Researcher: What surface does the binder cover on our target, the Alteromonas alkyl hydroperoxide reductase AhpD?

Target: MTNALTPNYLYQHYPNIPTSLTSLVSEHTSDALPSKLIHLVRLLASQINNCEFCQNMHIQEALKDGDTLQRIDALPTWKSCLLFTEQEKQALLWTKTLTLLHENNNIADEYKDTLEAFGEQRFMALTTVILQINSWNRIAKGLGF

Starting binder, a 66-residue minibinder: VDPDELLEKHREYFKELARTLREKLGFSDSDIAFGLSMIISDEFPGVDKEPIVRFVFSIVDEVERE

This is the structural model for those sequences.
């Protein structure tokens, strides 16, 4: 038996998973944040989790919405890169923190700084996007897609 | 084998699947693209992921315009 839990099987037999993940980031949530930022967040999380499918998807989404190959190529070194705004860097920091949760001793400081930078609505939208993409990374990578 | 030609033979099938995902399950265009990409990659394992993603975005764009 080669692979009993294919992507098609997931959508046919466990539709609550993709449906719930889809609904986690509502249109209101995604409208709270710039689309380019959402793509960078999803791309960085996918890079950290080594999800090739997710990386290819979010690179194409970023380019379609007008981001540049220069910024996309620089994303793994975002911290020292002048191509990203301070607000973008704060979101990327929060993305790294929640993706690598076991590796950070300064979560409280980053929570405070990110909440101050975005305000409650946009902070929760950002957090929700991070949760969603990490769950998709786990499905795609973990089930061998 | 040309991956674009191989995938193109199945365009109408995957357009119908995209319509089903949107109309019956309420998926956004991004979620349809993600789901189709996973399904196609599994069904055509010899095709690199980049041609698949390009093909899928073209399907989603076409179905959106309908």

Modeller: The site is mostly helical, with both polar and nonpolar side chains, though the starting binder has no reliable placement on it. Every structure and binding outcome here is computed, not measured. Each trial is compared with the template, the best design so far.

Researcher: Would D31M hurt how this binder sticks to the target?

Modeller: No, likely no real effect. The new methionine, in the binder's second helix, rests against the target's Tyr11, Thr22 and Trp136, but those contacts bring no predicted advantage. The start remains the template.

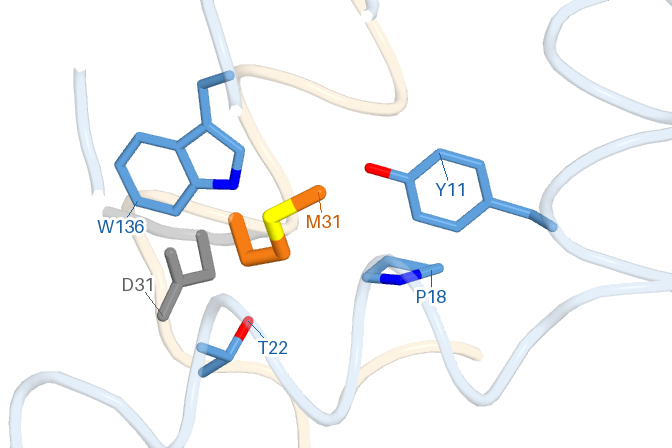
D31M, with the old side chain gray, the new one orange, and target Tyr11, Pro18, Thr22 and Trp136 blue. These views use one predicted model apiece and draw its polar contacts as dashes; the discussion ignores those that don't recur across predictions.

Researcher: Where does F34M/S41K stand relative to the template?

Modeller: Ahead, by prediction, so it becomes the template. The second helix now has a defined seat: binder Met34 lies against target Cys54, Met57 and Trp136, while binder Lys41 meets target Phe53 and Phe145 and hydrogen-bonds to the latter's backbone. Long, flexible side chains may suit this nonpolar patch, but neither mutation can be credited alone.

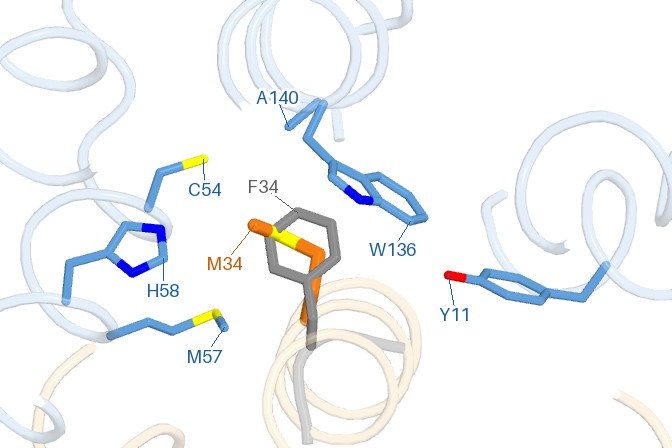
F34M, with target Cys54, Met57 and Trp136.

Researcher: What is the expected affinity change for D31Y/A33I?

Modeller: A large predicted decrease. In the template, binder Asp31 hydrogen-bonds to target Thr22 and Trp136, and binder Ala33 grazes target Met57. With both enlarged, the binder can no longer be placed reliably. Crowding at either position could be responsible.

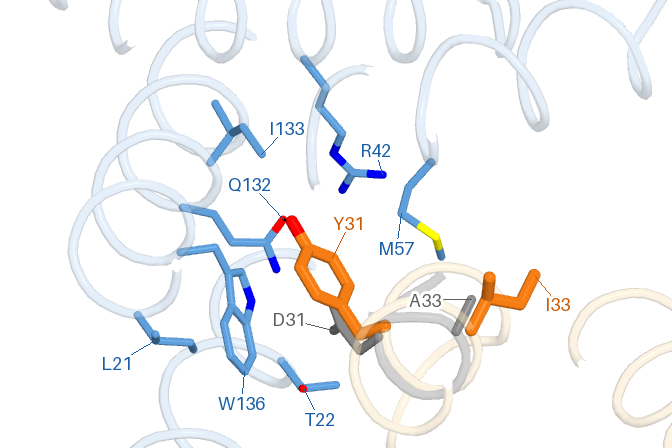
D31Y/A33I, with target Thr22, Met57 and Trp136.

Researcher: Up, down or flat: how does G35A affect binding?

Modeller: Down, in the prediction. Binder Gly35 only brushes target Tyr11, whereas alanine presses against it, and binder Ile39 gains target Asn8. However, the binder's Leu21, Phe27 and Ser28 lose their contacts with target Tyr11, Thr19 and Thr22, respectively. The added methyl group may prop that region away.

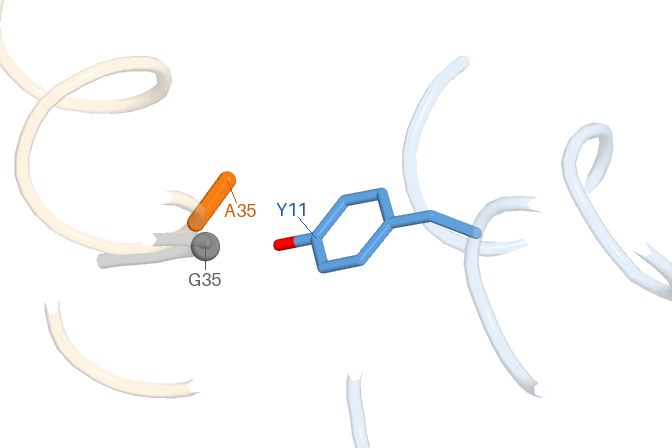
G35A, with target Tyr11.

Researcher: Is L21K/D31P affinity-enhancing, affinity-reducing or affinity-neutral?

Modeller: Strongly affinity-reducing, as modelled, and the placement becomes uncertain. Lysine puts a charge where Leu21, in the binder's first helix, touches target Tyr11. Proline cannot make binder Asp31's hydrogen bonds and may strain the helix. Either could explain the loss.

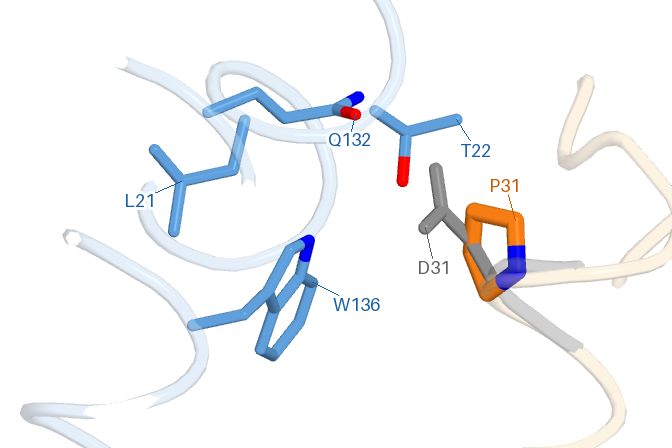
D31P, with target Thr22 and Trp136.

Researcher: Should S28Y/V53L be considered a gain-of-binding variant?

Modeller: No, it is predicted to lose binding. In the binder's loop, Tyr28 lacks Ser28's backbone hydrogen bond to target Thr22. In its third helix, Val53 touches target Phe53, Asn56, Met57 and Gln60, but leucine keeps only Asn56 and Met57. Binder Lys49 and Ile52 also leave target Phe53. The blame can't be divided between the mutations.

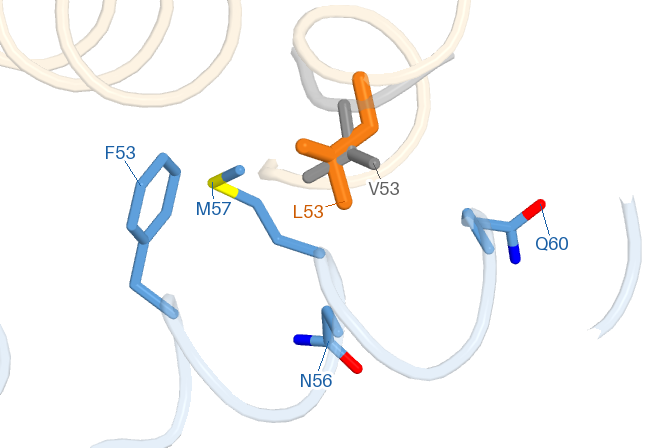
V53L, with target Phe53, Asn56, Met57 and Gln60.

Researcher: Would V53F hurt binding?

Modeller: No, it should help, actually, and it is carried forward. The binder's new Phe53 keeps valine's partners, including the target's own Phe53, and a broad ring probably covers them more fully. Binder Met38 gains target Phe53 and binder Ile39 gains target Asn8, although binder Asp31 lets go of target Trp136 and binder Met34 of target Cys54.

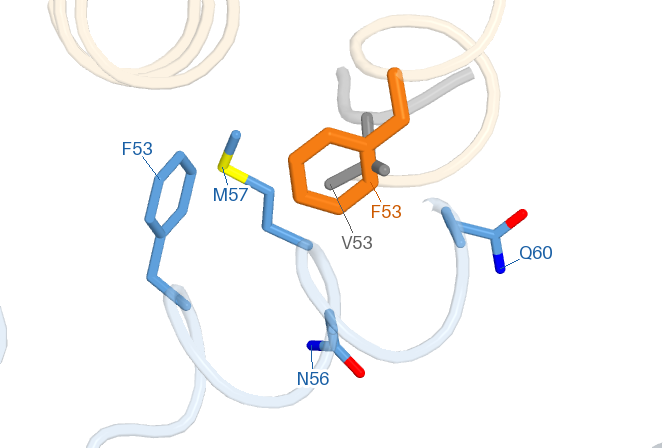
V53F, with target Phe53, Asn56, Met57 and Gln60.

Researcher: Where does F57A stand against that template?

Modeller: Behind it, by prediction. Binder Phe57, a turn further along the third helix, lies across target Gln60 and Glu61, while alanine makes no lasting contact. A new hydrogen bond from binder Glu43 to target Asn8 apparently doesn't compensate.

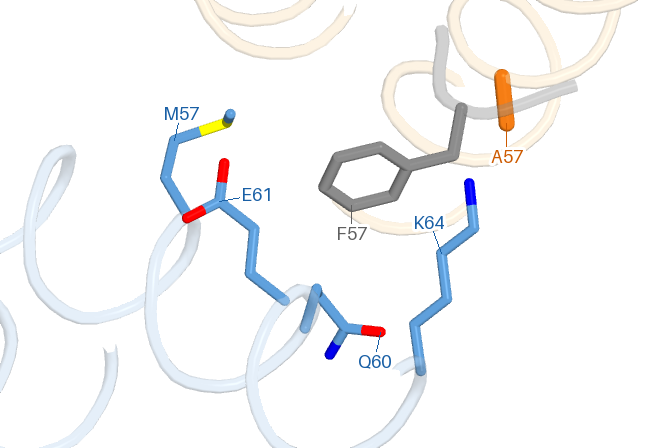
F57A, with target Gln60, Glu61 and Lys64.

Researcher: What affinity change is expected for A33F/F53S?

Modeller: A large decrease is predicted, with no dependable binding position left. Serine removes the binder's ring from the target patch around Phe53 and Met57, while phenylalanine adds bulk where binder Ala33 just reaches Met57. Lost packing, crowding or both may be at work.

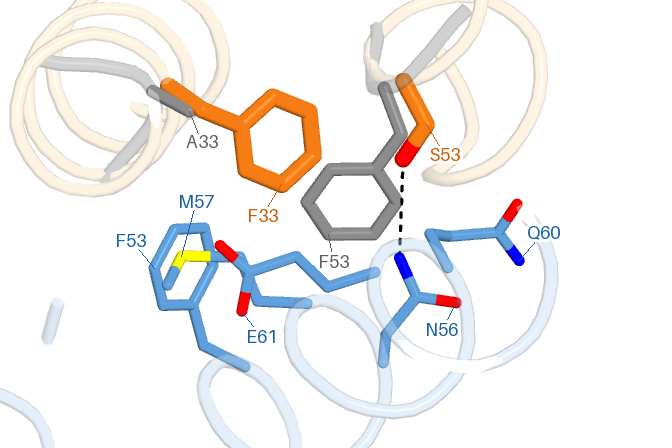
A33F/F53S, with target Phe53, Asn56, Met57 and Gln60.

Researcher: Is binding up, down or flat with F53Y?

Modeller: Predicted flat, so phenylalanine stays. Tyrosine loses the contact with target Phe53 but retains Asn56, Met57 and Gln60. That suggests the ring matters here and an added hydroxyl is tolerated.

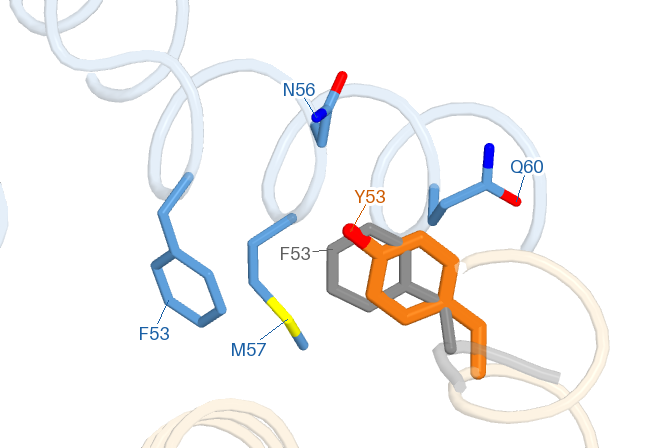
F53Y, with target Phe53, Asn56, Met57 and Gln60.

Researcher: How would you categorise D42S?

Modeller: Affinity-neutral in the model, and not kept. Asp42, in the binder's second helix, touches target Thr6 and Pro7, while serine reaches only Pro7. Neither the charge nor the Thr6 contact seems to contribute much.

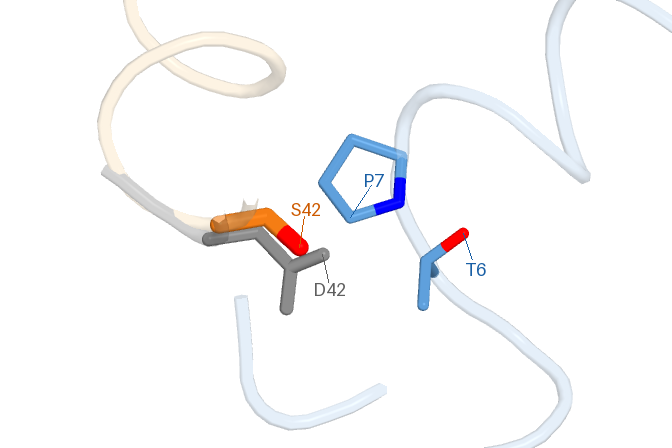
D42S, with target Thr6 and Pro7.

Researcher: Does S28V/K49R count as a gain of binding?

Modeller: No, predicted binding is neutral, and the template stands. Binder Val28 preserves the backbone hydrogen bond to target Thr22 and adds contact with target Ser26. Binder Arg49 keeps lysine's contact with target Asn56 and forms a salt bridge to target Glu52. Binder Ser30 loses its hydrogen bond to target Glu61, perhaps offsetting those additions.

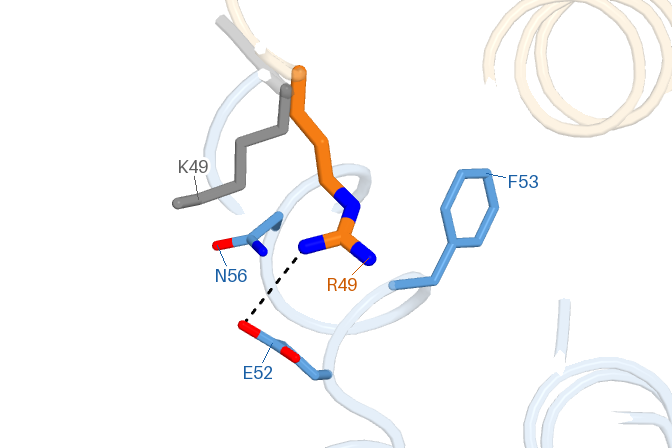
K49R, with target Glu52, Phe53 and Asn56.

Researcher: Would K41I hurt binding?

Modeller: Yes, it's predicted to hurt badly. Isoleucine touches target Phe53 just as lysine does, but binder Met38 loses target Tyr11 and binder Ile39 loses target Pro7. A side chain branching close to the backbone may shift how the helix sits.

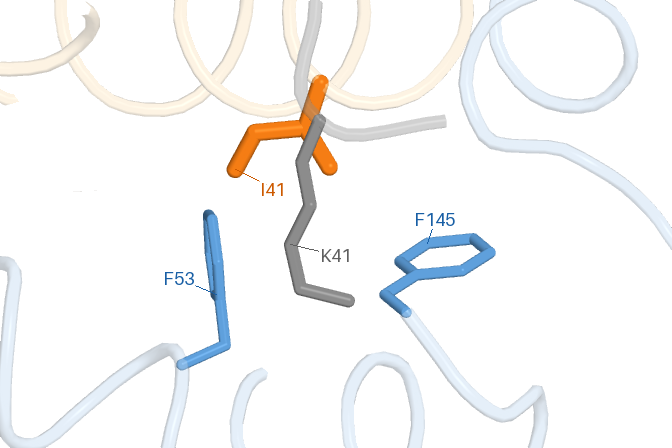
K41I, with target Phe53 and Phe145.

Researcher: Where does D31S/K41R stand relative to the template?

Modeller: Far behind in predicted binding. Binder Ser31 keeps aspartate's hydrogen bond to target Thr22, and binder Arg41 still touches target Phe53. Only the bond from binder Ser30 to target Glu61 disappears, so the contacts don't explain a drop this large.

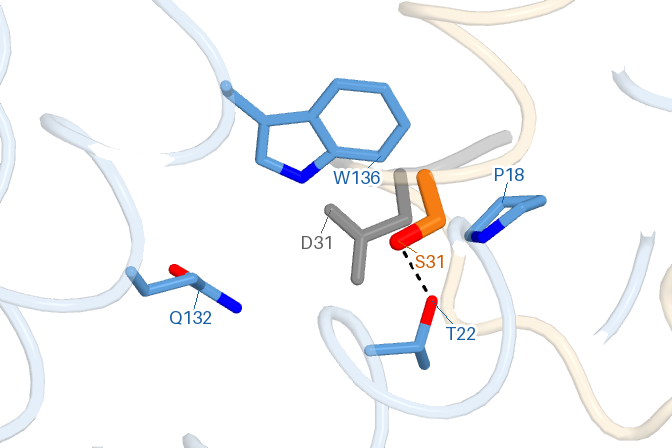
D31S, with target Thr22 and Trp136.

Researcher: What is the expected affinity change for F57R?

Modeller: A predicted decrease. The binder's arginine gives up the ring's packing against target Gln60 and Glu61 for a salt bridge to Glu61, and lies against the like-charged target Lys64. Repulsion may contribute, but since alanine also falls behind, losing the ring is the simpler explanation.

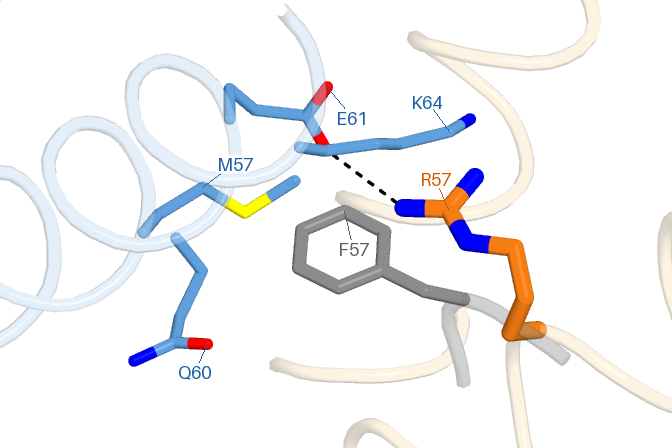
F57R, with target Gln60, Glu61 and Lys64.

Researcher: Up, down or flat for K49L/R54L?

Modeller: Up, as computed, and both mutations join the template. Binder Leu49 keeps lysine's contact with target Asn56 and adds target Phe53, plausibly a good partner for a nonpolar side chain. Binder position 54 has no persistent target contact before or after, though an indirect effect can't be excluded.

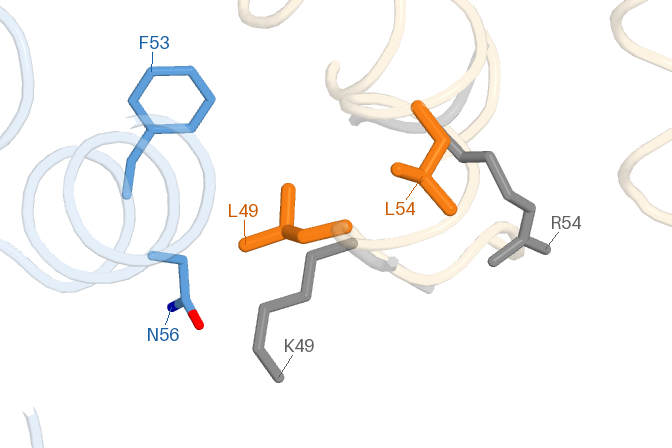
K49L/R54L, with target Phe53 and Asn56.

Researcher: Which category does F27L fall into?

Modeller: Affinity-enhancing, by prediction, making it the template. In the binder's loop, leucine gives up phenylalanine's contact with target Tyr11 but keeps Pro18, Thr19 and Thr22. Binder Leu25 now reaches target Pro15 and Thr19, so the smaller side chain may let its neighbour settle closer.

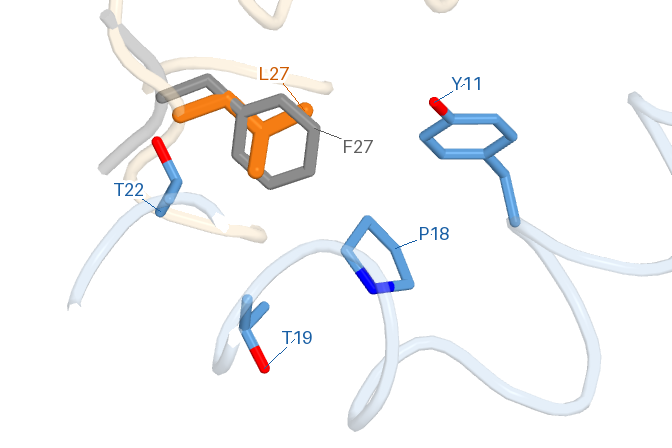
F27L, with target Tyr11, Pro18, Thr19 and Thr22.

Researcher: Is I39F/E50K a gain-of-binding variant?

Modeller: No, it is modelled as neutral and is not kept. Binder Phe39 adds target Tyr11 to isoleucine's partners, Pro7 and Asn8, and binder Lys50 rests on target Gln60, which glutamate only skims. Meanwhile, binder Leu21 loses target Tyr11 and binder Leu25 loses target Pro15, so gains and losses may cancel.

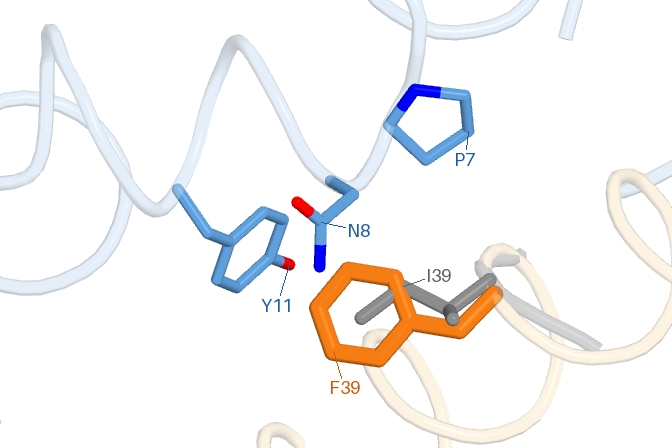
I39F, with target Pro7, Asn8 and Tyr11.

Researcher: Which design is best overall?

Modeller: The one carrying F27L/F34M/S41K/K49L/V53F/R54L. Its predicted binding is far better than the start's, and its interface is modelled with confidence.

Final binder: VDPDELLEKHREYFKELARTLREKLGLSDSDIAMGLSMIIKDEFPGVDLEPIFLFVFSIVDEVERE

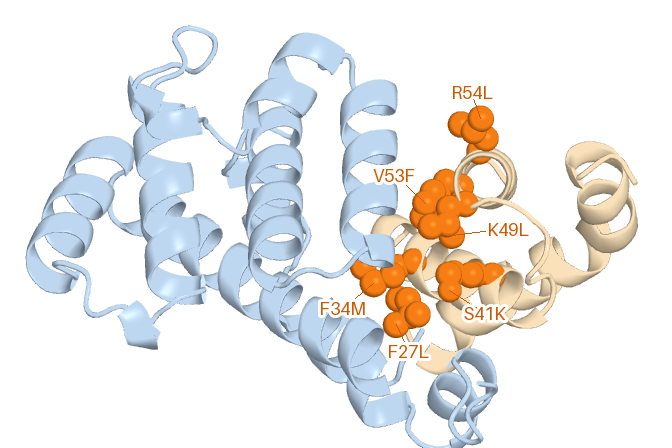
The final complex, with the target pale blue, the binder pale orange and side chains that differ from the start as orange spheres.

Researcher: So what does this target want from a binder?

Modeller: The predictions favor closely fitted nonpolar packing. On the binder's third helix, they favor an aromatic ring at 53 over target Asn56, Met57 and Gln60, Leu49 beside target Phe53, and Phe57 across target Gln60, Glu61 and Lys64. On the second helix, binder Met34 and Met38 cover target Trp136, with Met38 also reaching Tyr11, and binder Lys41 lies against target Phe53. Leu49 and Met34 arrive with partner mutations, so their individual worth is less certain.

The binder's Leu25 and Leu27 suit the target helix around Thr19. Hydrogen bonds complete the interface, from the binder's Ser28 backbone and Asp31 to target Thr22, and from binder Ser30 to target Glu61.

In the binder, the predictions argue against alanine for Gly35, isoleucine for Lys41 and removing the ring at 57. Bulk at 33 is suspect too, though it appears only in paired mutations. Neither variant that adds a salt bridge comes out ahead, and an extra contact is a poor bargain when neighbouring residues lose theirs.